# Fitting a minibinder to a NusA-like factor

Let's begin with a tyrosine. It sits on a strand near the start of our target, offering its backbone for hydrogen bonds and its ring for packing. The target is a NusA-like transcription termination signal-binding factor from the DPANN group, and its partner is a 66-residue minibinder.

Here is the target: MTTLKYDLEVLGYMNYFKRVTKLNPKDCFTAGESIVFFAPEGKAGLAIGKNGQNVALLQDKLKKNIKVMEFGDDAEKLIANYVFPLKPASISISERSGKRIIEIKFNYPRERRSLLANTQTKLKQLKTIVNRYHPEIADLRVLQ

And here is the starting binder: VKKAKLRKEGDEYVLSLEYGDKTFEIYFPRSDFSPDDFDLAQEMLYQLYEANYGEPPDFEIQLLEQ

This is the structural model for those sequences.
Amino acid sequence: MTTLKYDLEVLGYMNYFKRVTKLNPKDCFTAGESIVFFAPEGKAGLAIGKNGQNVALLQDKLKKNIKVMEFGDDAEKLIANYVFPLKPASISISERSGKRIIEIKFNYPRERRSLLANTQTKLKQLKTIVNRYHPEIADLRVLQ
Amino acid sequence: VKKAKLRKEGDEYVLSLEYGDKTFEIYFPRSDFSPDDFDLAQEMLYQLYEANYGEPPDFEIQLLEQ
Repeated sequence: MTTLKYDLEVLGYMNYFKRVTKLNPKDCFTAGESIVFFAPEGKAGLAIGKNGQNVALLQDKLKKNIKVMEFGDDAEKLIANYVFPLKPASISISERSGKRIIEIKFNYPRERRSLLANTQTKLKQLKTIVNRYHPEIADLRVLQ
Repeated sequence: VKKAKLRKEGDEYVLSLEYGDKTFEIYFPRSDFSPDDFDLAQEMLYQLYEANYGEPPDFEIQLLEQ
């Protein structure tokens, strides 16, 4: 049983996303300074629009950073969809002290640095996304 | 007919609807919950259902007061 929480502001975001993109978002929530929208499966490119025009319009109107990604049924797919177009070398689950941890490895140090940059803003956002749907995952770590 | 439950958490009202494997919770930062608030919440719950299940609901959502 997954509990999804919404306030009136977030529901307003979902309605505006629908007006701009003509797609019903699968979900929406805030993560830090950003609004995360989940597009229907296979529709993230359509939602983003040619040259990102829909995202640009959403950012201009909502005055927040916009992340549009595809939904994933499990934590690994969510992570893969989040970091796209980067392609992790591996995404694995391990246990530490009875807690489940996801470990992400990239083929190139540049990719790892991109995810960890700016005081780990992207990694923190990814942790928020995973925690919303998979609260049993205690942490996400990026391997060297 | 699906029953939405209303509860108070601190200074907020929370309207919740269980469907399938999901619970949708809408938070209202209000000291009172009015019929107009429920009308808005009902519309939002219909939209959330459609977003998650790909089709509009074929049921009515009614308030189950607690």

Every structure and every change in binding here is computed, with nothing measured at the bench.

That tyrosine is target Y6. The binder's third strand lies alongside it, with T23, E25 and Y27 making backbone hydrogen bonds to target T2, L4 and Y6. Binder I26, F28, M44 and L48 cover a hydrophobic surface formed by the tyrosine and the target's helical residues L8, L11 and M14.

Mutations are always in the binder. Each mutant is built on the running best and compared with it, and its mutations carry forward only if it comes out ahead.

## The paired strand and the helix beside it

We start with I26→Q, L40→P and E50→Q. The model says they greatly weaken the interface, leaving no convincing placement for the binder. I26 had rested against target L11, while L40 and E50 only grazed target L8 and N24. A polar amide may suit that leucine poorly, and proline may distort the helix at this spot, but we can't separate those effects.

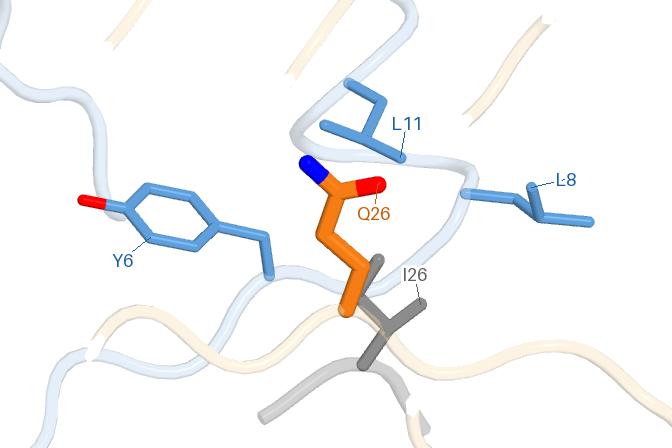
Binder I26→Q near target Y6, L8 and L11, with the old side chain gray, the new one orange and target residues blue. The close-ups each come from a single predicted structure, whose polar contacts are dashed; the text follows the consensus of the predictions, so the two can differ.

A quick pass on Y27→W, F28→M and L48→K suggests a large loss in predicted binding. The original residues lay against target K5, L8 and the Y6–M14 pair, respectively, and the mutant has no dependable bound arrangement. Lysine is a plausible cause, since burying a charge between tyrosine and methionine is costly.

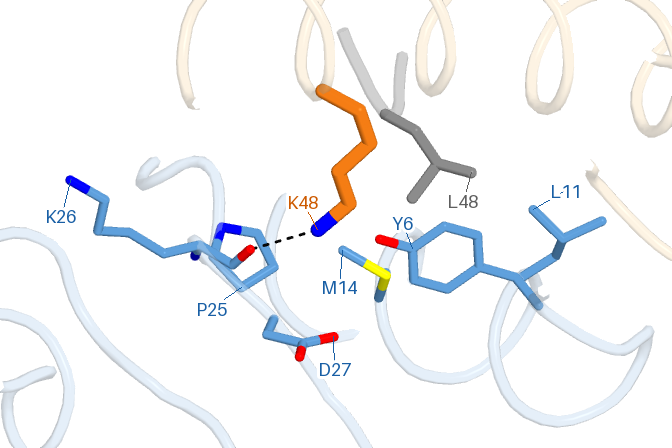
Binder L48→K among target Y6, L11, M14 and K26.

With T23→R and L40→Q, the mutant is classed as strongly affinity-enhancing in the prediction. R23 keeps the backbone pairing and the contact with target T3, and its longer side chain reaches target M1. Q40 leans on target L11, where leucine had only brushed target L8. Meanwhile binder I26 shifts from target L11 to Y6, binder F24 joins it, and binder D37 meets target L8. Either mutation could drive the gain, and both enter the running best.

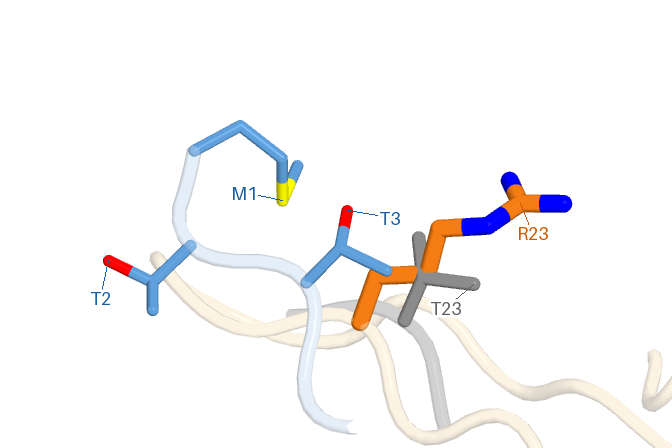
Binder T23→R beside target M1, T2 and T3.

## The helix and the target's K26 region

Now take A51→N and N52→R. According to the model, they weaken the interface. N51 presses on target M14 and P25, where alanine had hardly made contact. N52 had hydrogen-bonded to the backbone of target K26; R52 still bonds to that residue and reaches target F71. But binder I26, D37 and Q40 lose their recent contacts, so extra bulk here may shift the whole helix.

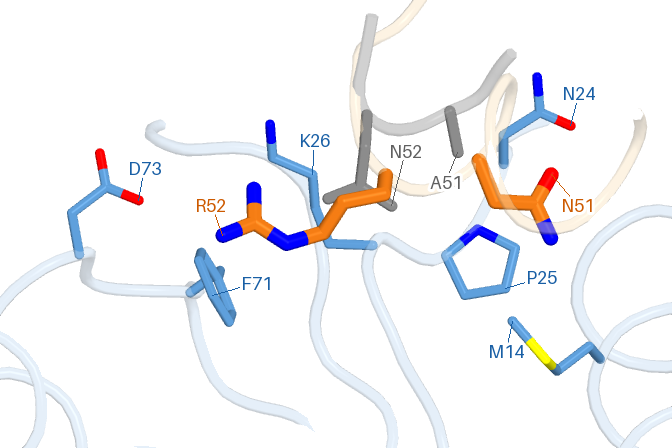
Binder A51→N and N52→R near target M14, P25, K26 and F71.

At a glance, E43→W with L48→Q seems to hurt predicted binding badly. Position 43 trades target L11 for N15. Q48 stays on target M14 and hydrogen-bonds to the backbone of target K26, but it lets go of target Y6. A new hydrogen bond may be poor compensation for a leucine covering that ring.

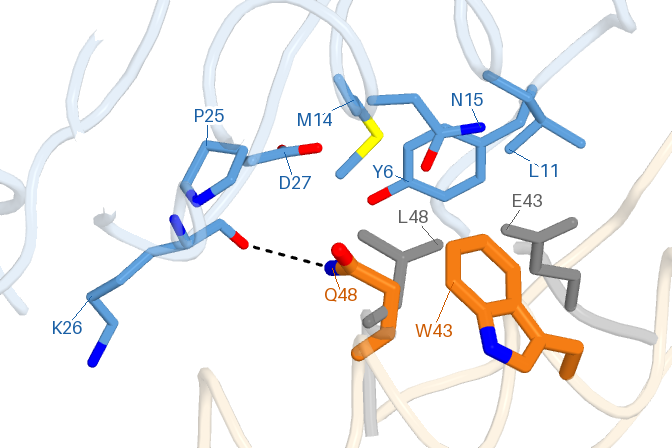
Binder L48→Q and E43→W with target Y6, L11, M14, N15 and K26.

## The target's N-terminal strand and neighboring helix

The computed class for R23→E, E43→V and A51→W is affinity-reducing. E23 holds the strand pairing and hydrogen-bonds to target T3, but no longer reaches target M1. V43 gives up target L11, while W51 spreads across target M14, N15 and P25. Binder F24 and I26 both leave target Y6, which may outweigh whatever the tryptophan adds.

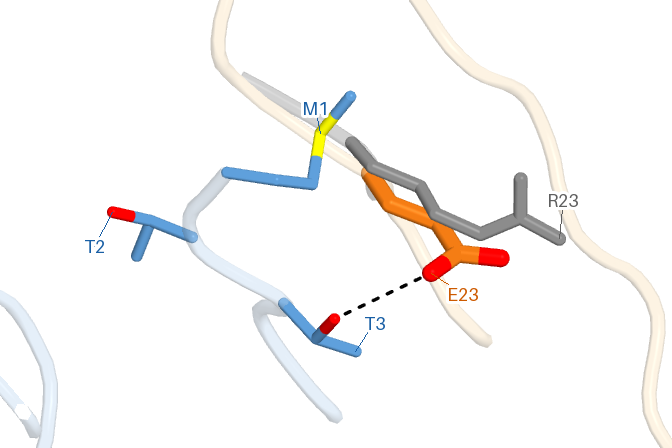
Binder R23→E alongside target M1, T2 and T3.

For E18→G, R23→S and F28→Y, the model reports a weaker interface. E18 had only skimmed target M1, and now neither G18 nor S23 holds it. Y28 adds target L11 to its contact with target L8, yet binder Q40 and E43 come off target L11, and binder M44 comes off target Y6. The strand stays paired, so the cost may lie in side-chain packing or in a more flexible second strand.

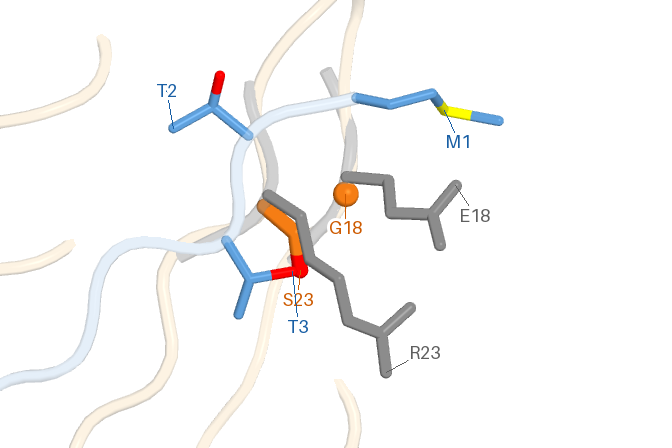
Binder R23→S and E18→G near target M1, T2 and T3.

A quick look at K22→E, E43→H and L48→G points to far poorer predicted binding, with no trustworthy docking arrangement. K22 was peripheral, but E43 had met target L11, and L48 had covered target Y6 and M14. Glycine removes that cover and tends to loosen helices, so it is a reasonable suspect.

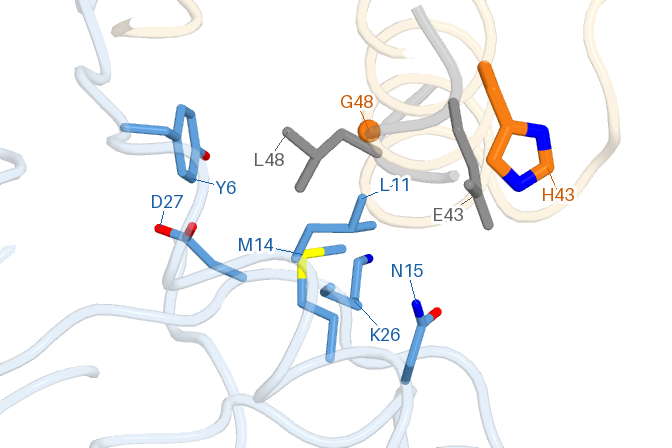
Binder L48→G and E43→H, laid onto the earlier design's pose, near target Y6, L11, M14 and N15.

The mutant with K22→E, E25→R and I26→V is predicted to be strongly affinity-reducing. Position 22 loses a glancing contact with the target's first residues. Otherwise, R25 keeps target T3 and its backbone bonds, and V26 stays on target Y6. The contacts don't explain so large a drop. Two charges are reversed, and R25 might repel nearby target K5, but that is conjecture.

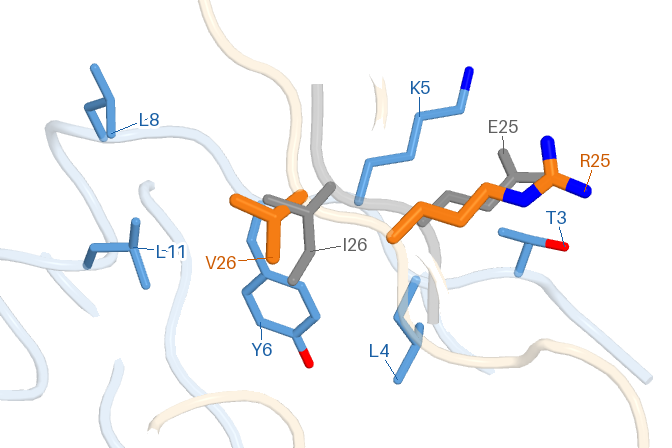
Binder E25→R and I26→V beside target T3, L4, K5 and Y6.

What about R23→A, F24→Y and L48→A? The model finds a much weaker interface and cannot seat the binder with any certainty. R23 had reached target M1 and T3, while F24 and L48 both bordered target Y6. The alanines remove packing surface, and tyrosine brings a hydroxyl into a greasy neighborhood; any of these could contribute.

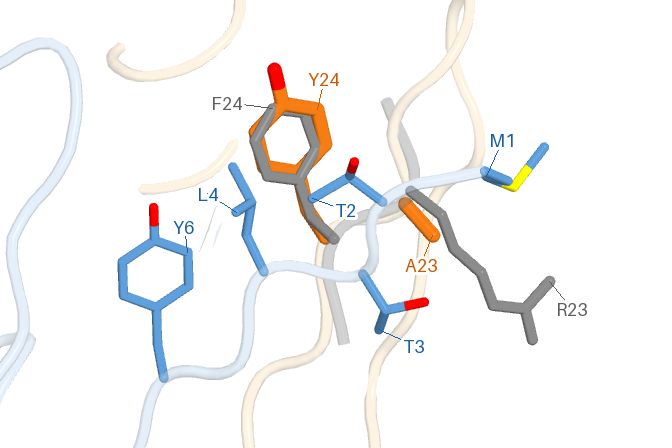
Binder R23→A and F24→Y with target M1, T3, L4 and Y6.

On a quick pass, F24→I, F28→Y and N52→H appear to cost a great deal of predicted binding. I24 keeps target Y6 but loses target L4, and Y28 remains on target L8. H52 still bonds to target K26, and adds packing against target L4 and D27 and a hydrogen bond to target Y6. However, binder I26, D37 and Q40 lose their partners. As with R52, a larger residue may gain locally while disturbing the wider fit.

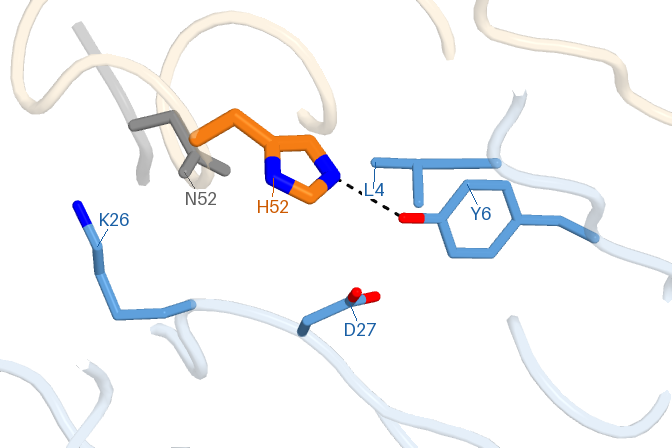
Binder N52→H among target L4, Y6, K26 and D27.

R23→L, F24→Y and I26→K give a mutant computed to be sharply affinity-reducing, and no reliable complex emerges. R23 had lain along target M1 and T3, F24 against target L4 and Y6, and I26 against that same tyrosine. A hydroxyl and a charge probably sit badly on this hydrophobic face of the strand.

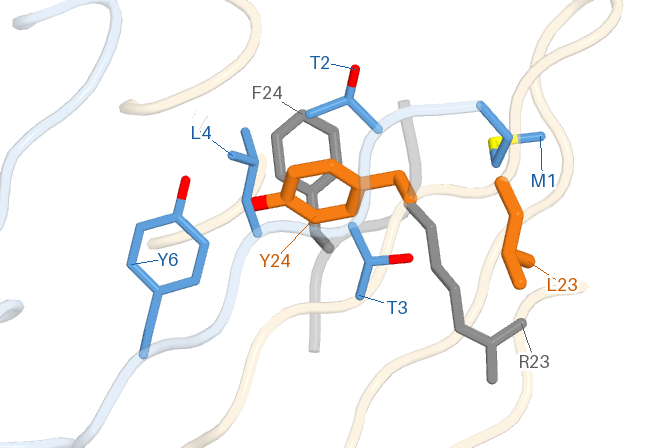
Binder R23→L and F24→Y, laid onto the earlier design's pose, beside target M1, T3, L4 and Y6.

With D21→E, K22→I and A41→P, the model says the interface is about as strong as before. E21 retains the backbone bond to target T2, which needs no particular side chain. I22 and P41 turn faint contacts into packing against target L4 and L8, respectively. Binder F33 gains target L8 as binder D37 loses it, and binder Q40 and E43 leave target L11. Gains and losses may cancel, and the running best stays put.

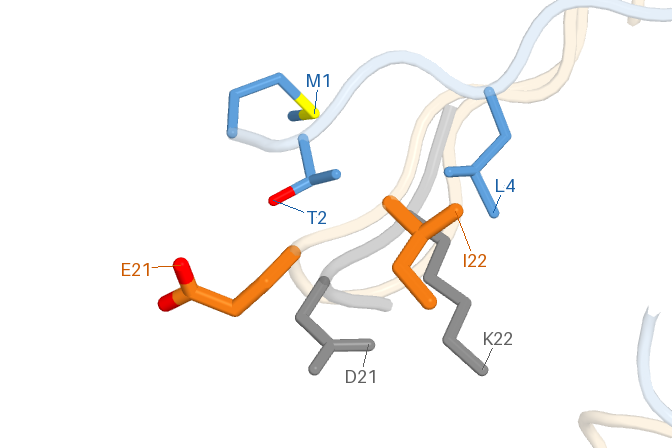
Binder K22→I and D21→E near target M1, T2 and L4.

## The surface around target L8 and L11

A first look at Y19→H, M44→L and A51→G suggests they help predicted binding. M44 had touched target Y6, L8, V10 and L11; L44 concentrates on target V10 and L11, and binder Q40 picks up target L8. Position 19 has no lasting target contact either way, and G51 merely skims target N24 to K26, as alanine did. Leucine may fit the aliphatic surface more neatly, though its effect isn't isolated. All three mutations carry forward.

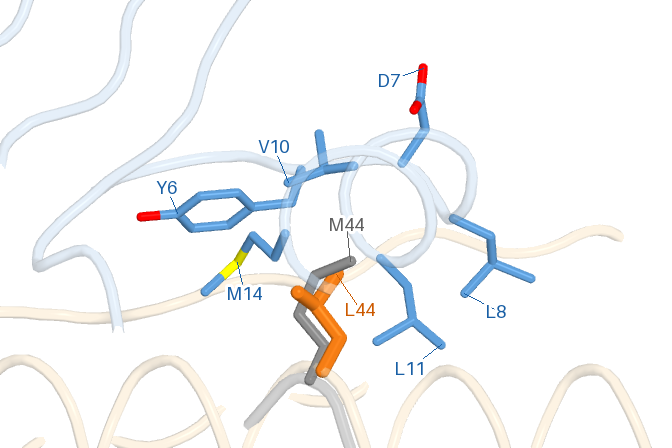
Binder M44→L with target Y6, L8, V10 and L11.

Next come I26→V, Y27→M and D37→I, and the predicted class is affinity-enhancing. Position 26 moves from target Y6 to L8. M27 keeps tyrosine's packing on target K5 and its backbone bond to target Y6. I37 meets target L8 with a hydrocarbon in place of a carboxylate, plausibly a better match, while binder Q40 leaves that leucine. This becomes the running best. Notice that I26→V also appeared in a much poorer mutant, so the accompanying mutations or the background must matter.

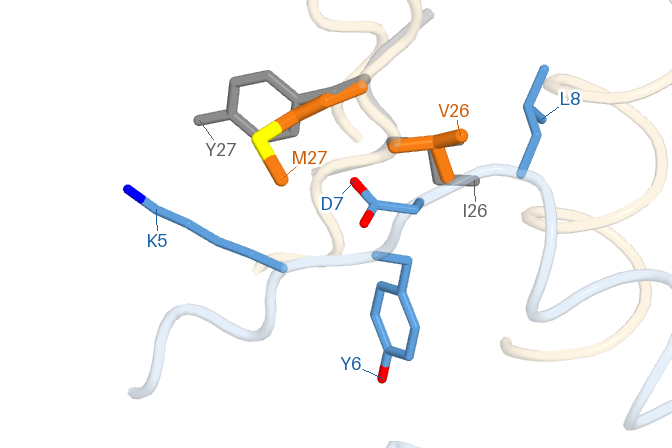
Binder Y27→M and I26→V along target K5, Y6, D7 and L8.

## The hydrophobic center and its polar rim

The model says F28→V, L48→K and E50→I weaken the interface severely, and it settles on no credible complex. F28 had rested on target L8, L48 had covered target Y6 and M14, and E50 had hydrogen-bonded to target N24. Isoleucine's side chain cannot make that bond, valine has less reach, and lysine again brings charge to a surface that probably needs a nonpolar partner.

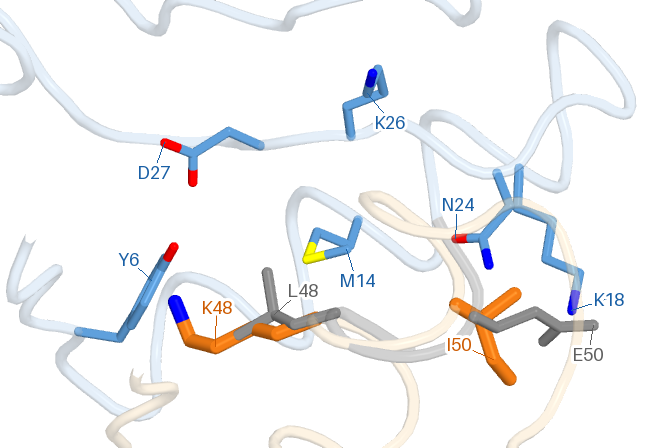
Binder L48→K and E50→I, laid onto the earlier design's pose, near target Y6, M14, K18 and N24.

A quick check of V26→R, E43→Y and E50→S indicates a steep fall in predicted binding, with the binder's position left uncertain. The old residues met target L8, L11 and N24, respectively. Arginine may be too large and polar for the valine's place, and serine may be too short to reach target N24. The tyrosine's share is unclear.

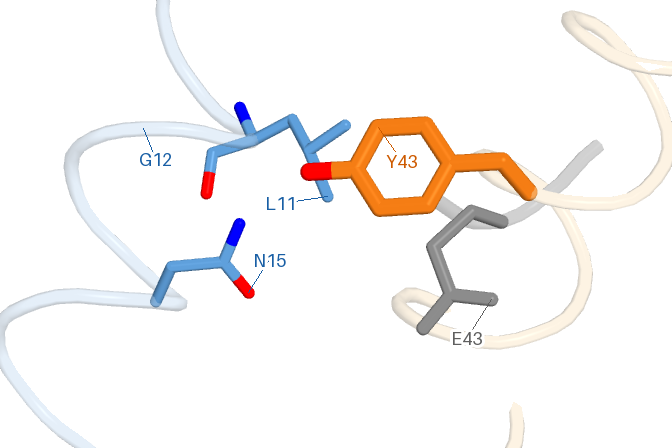
Binder E43→Y, laid onto the earlier design's pose, beside target L11, G12 and N15.

## Along the strand pairing

For D21→G, M27→Y and N52→R, the computed classification is affinity-reducing. G21 keeps the backbone bond to target T2. Y27 retains methionine's contacts and adds a backbone bond to target L8, and R52 again reaches target F71, but binder V26 loses target L8. The contacts alone don't account for the result, although both mutants carrying R52 have fallen behind.

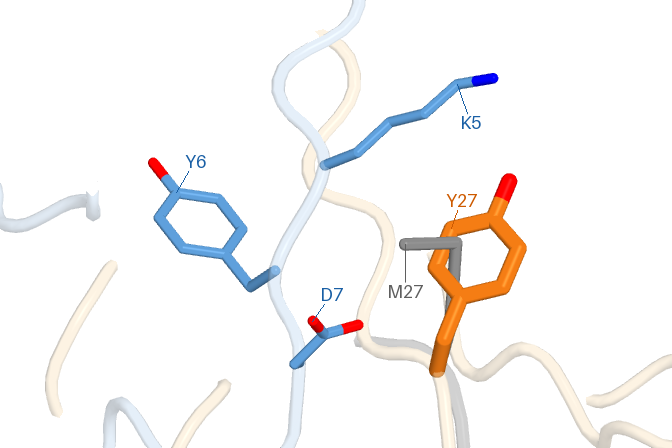
Binder M27→Y next to target K5, Y6 and D7.

Consider R23→D, A41→L and G51→Y. The model says they weaken the interface greatly, and it offers no believable binding mode. R23 had lain against target T3, while A41 and G51 only brushed target L8 and the target's N24–K26 stretch. Aspartate is a poor strand former, and the two larger side chains may crowd the helix away from the target.

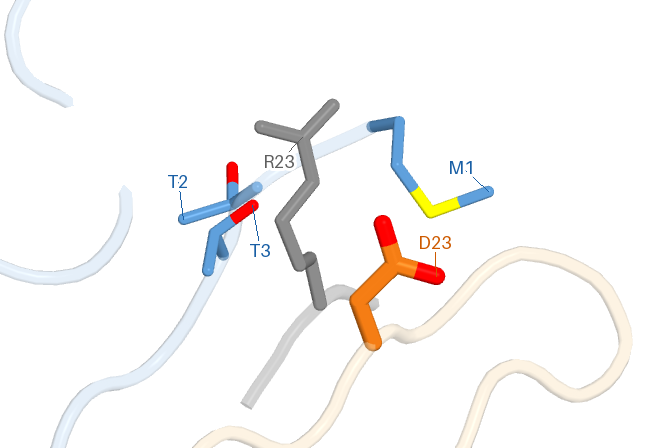
Binder R23→D facing target M1, T2 and T3.

## The whole interface

The overall best carries Y19→H, T23→R, I26→V, Y27→M, D37→I, L40→Q, M44→L and A51→G. Its predicted binding is far better than the starting binder's, and its interface is modelled with confidence.

Here is its sequence: VKKAKLRKEGDEYVLSLEHGDKRFEVMFPRSDFSPDIFDQAQELLYQLYEGNYGEPPDFEIQLLEQ

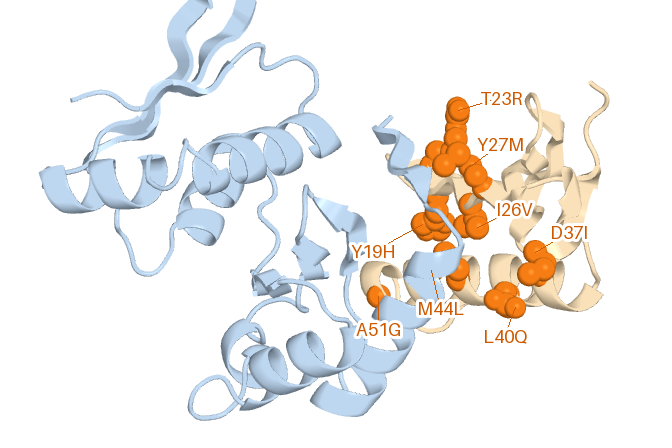
The final complex, with the target pale blue, the binder pale orange and side chains that differ from the start as orange spheres.

So what does this target want? Every mutation came with others, so our answers are inferences. First, the predictions favor a paired strand, with the backbones of binder D21, R23, E25 and M27 bonding to target T2, L4 and Y6. They favor arginine at 23: every mutant replacing it falls behind, though its contact with target M1 does not persist in the final design.

Second, they favor nonpolar cover for the target's tyrosine and leucines. That means binder F24 over target L4 and Y6, binder L48 over target Y6 and M14, and binder L44 against target V10 and L11. Around target L8, they favor a small branched residue at binder position 26, phenylalanine at 28 and isoleucine at 37.

Third, they favor a polar rim. Binder Q40 and E43 lie against target L11, while binder Q47, E50 and N52 hydrogen-bond to target N15, N24 and the K26 backbone, respectively.

The predictions argue against polar or charged residues at binder positions 26 and 48, shrinking 48, replacing the phenylalanines at 24 and 28, and adding bulk at 51 or 52. They favor preserving the fit around target Y6, L8 and L11 over reaching for extra contacts at the edge.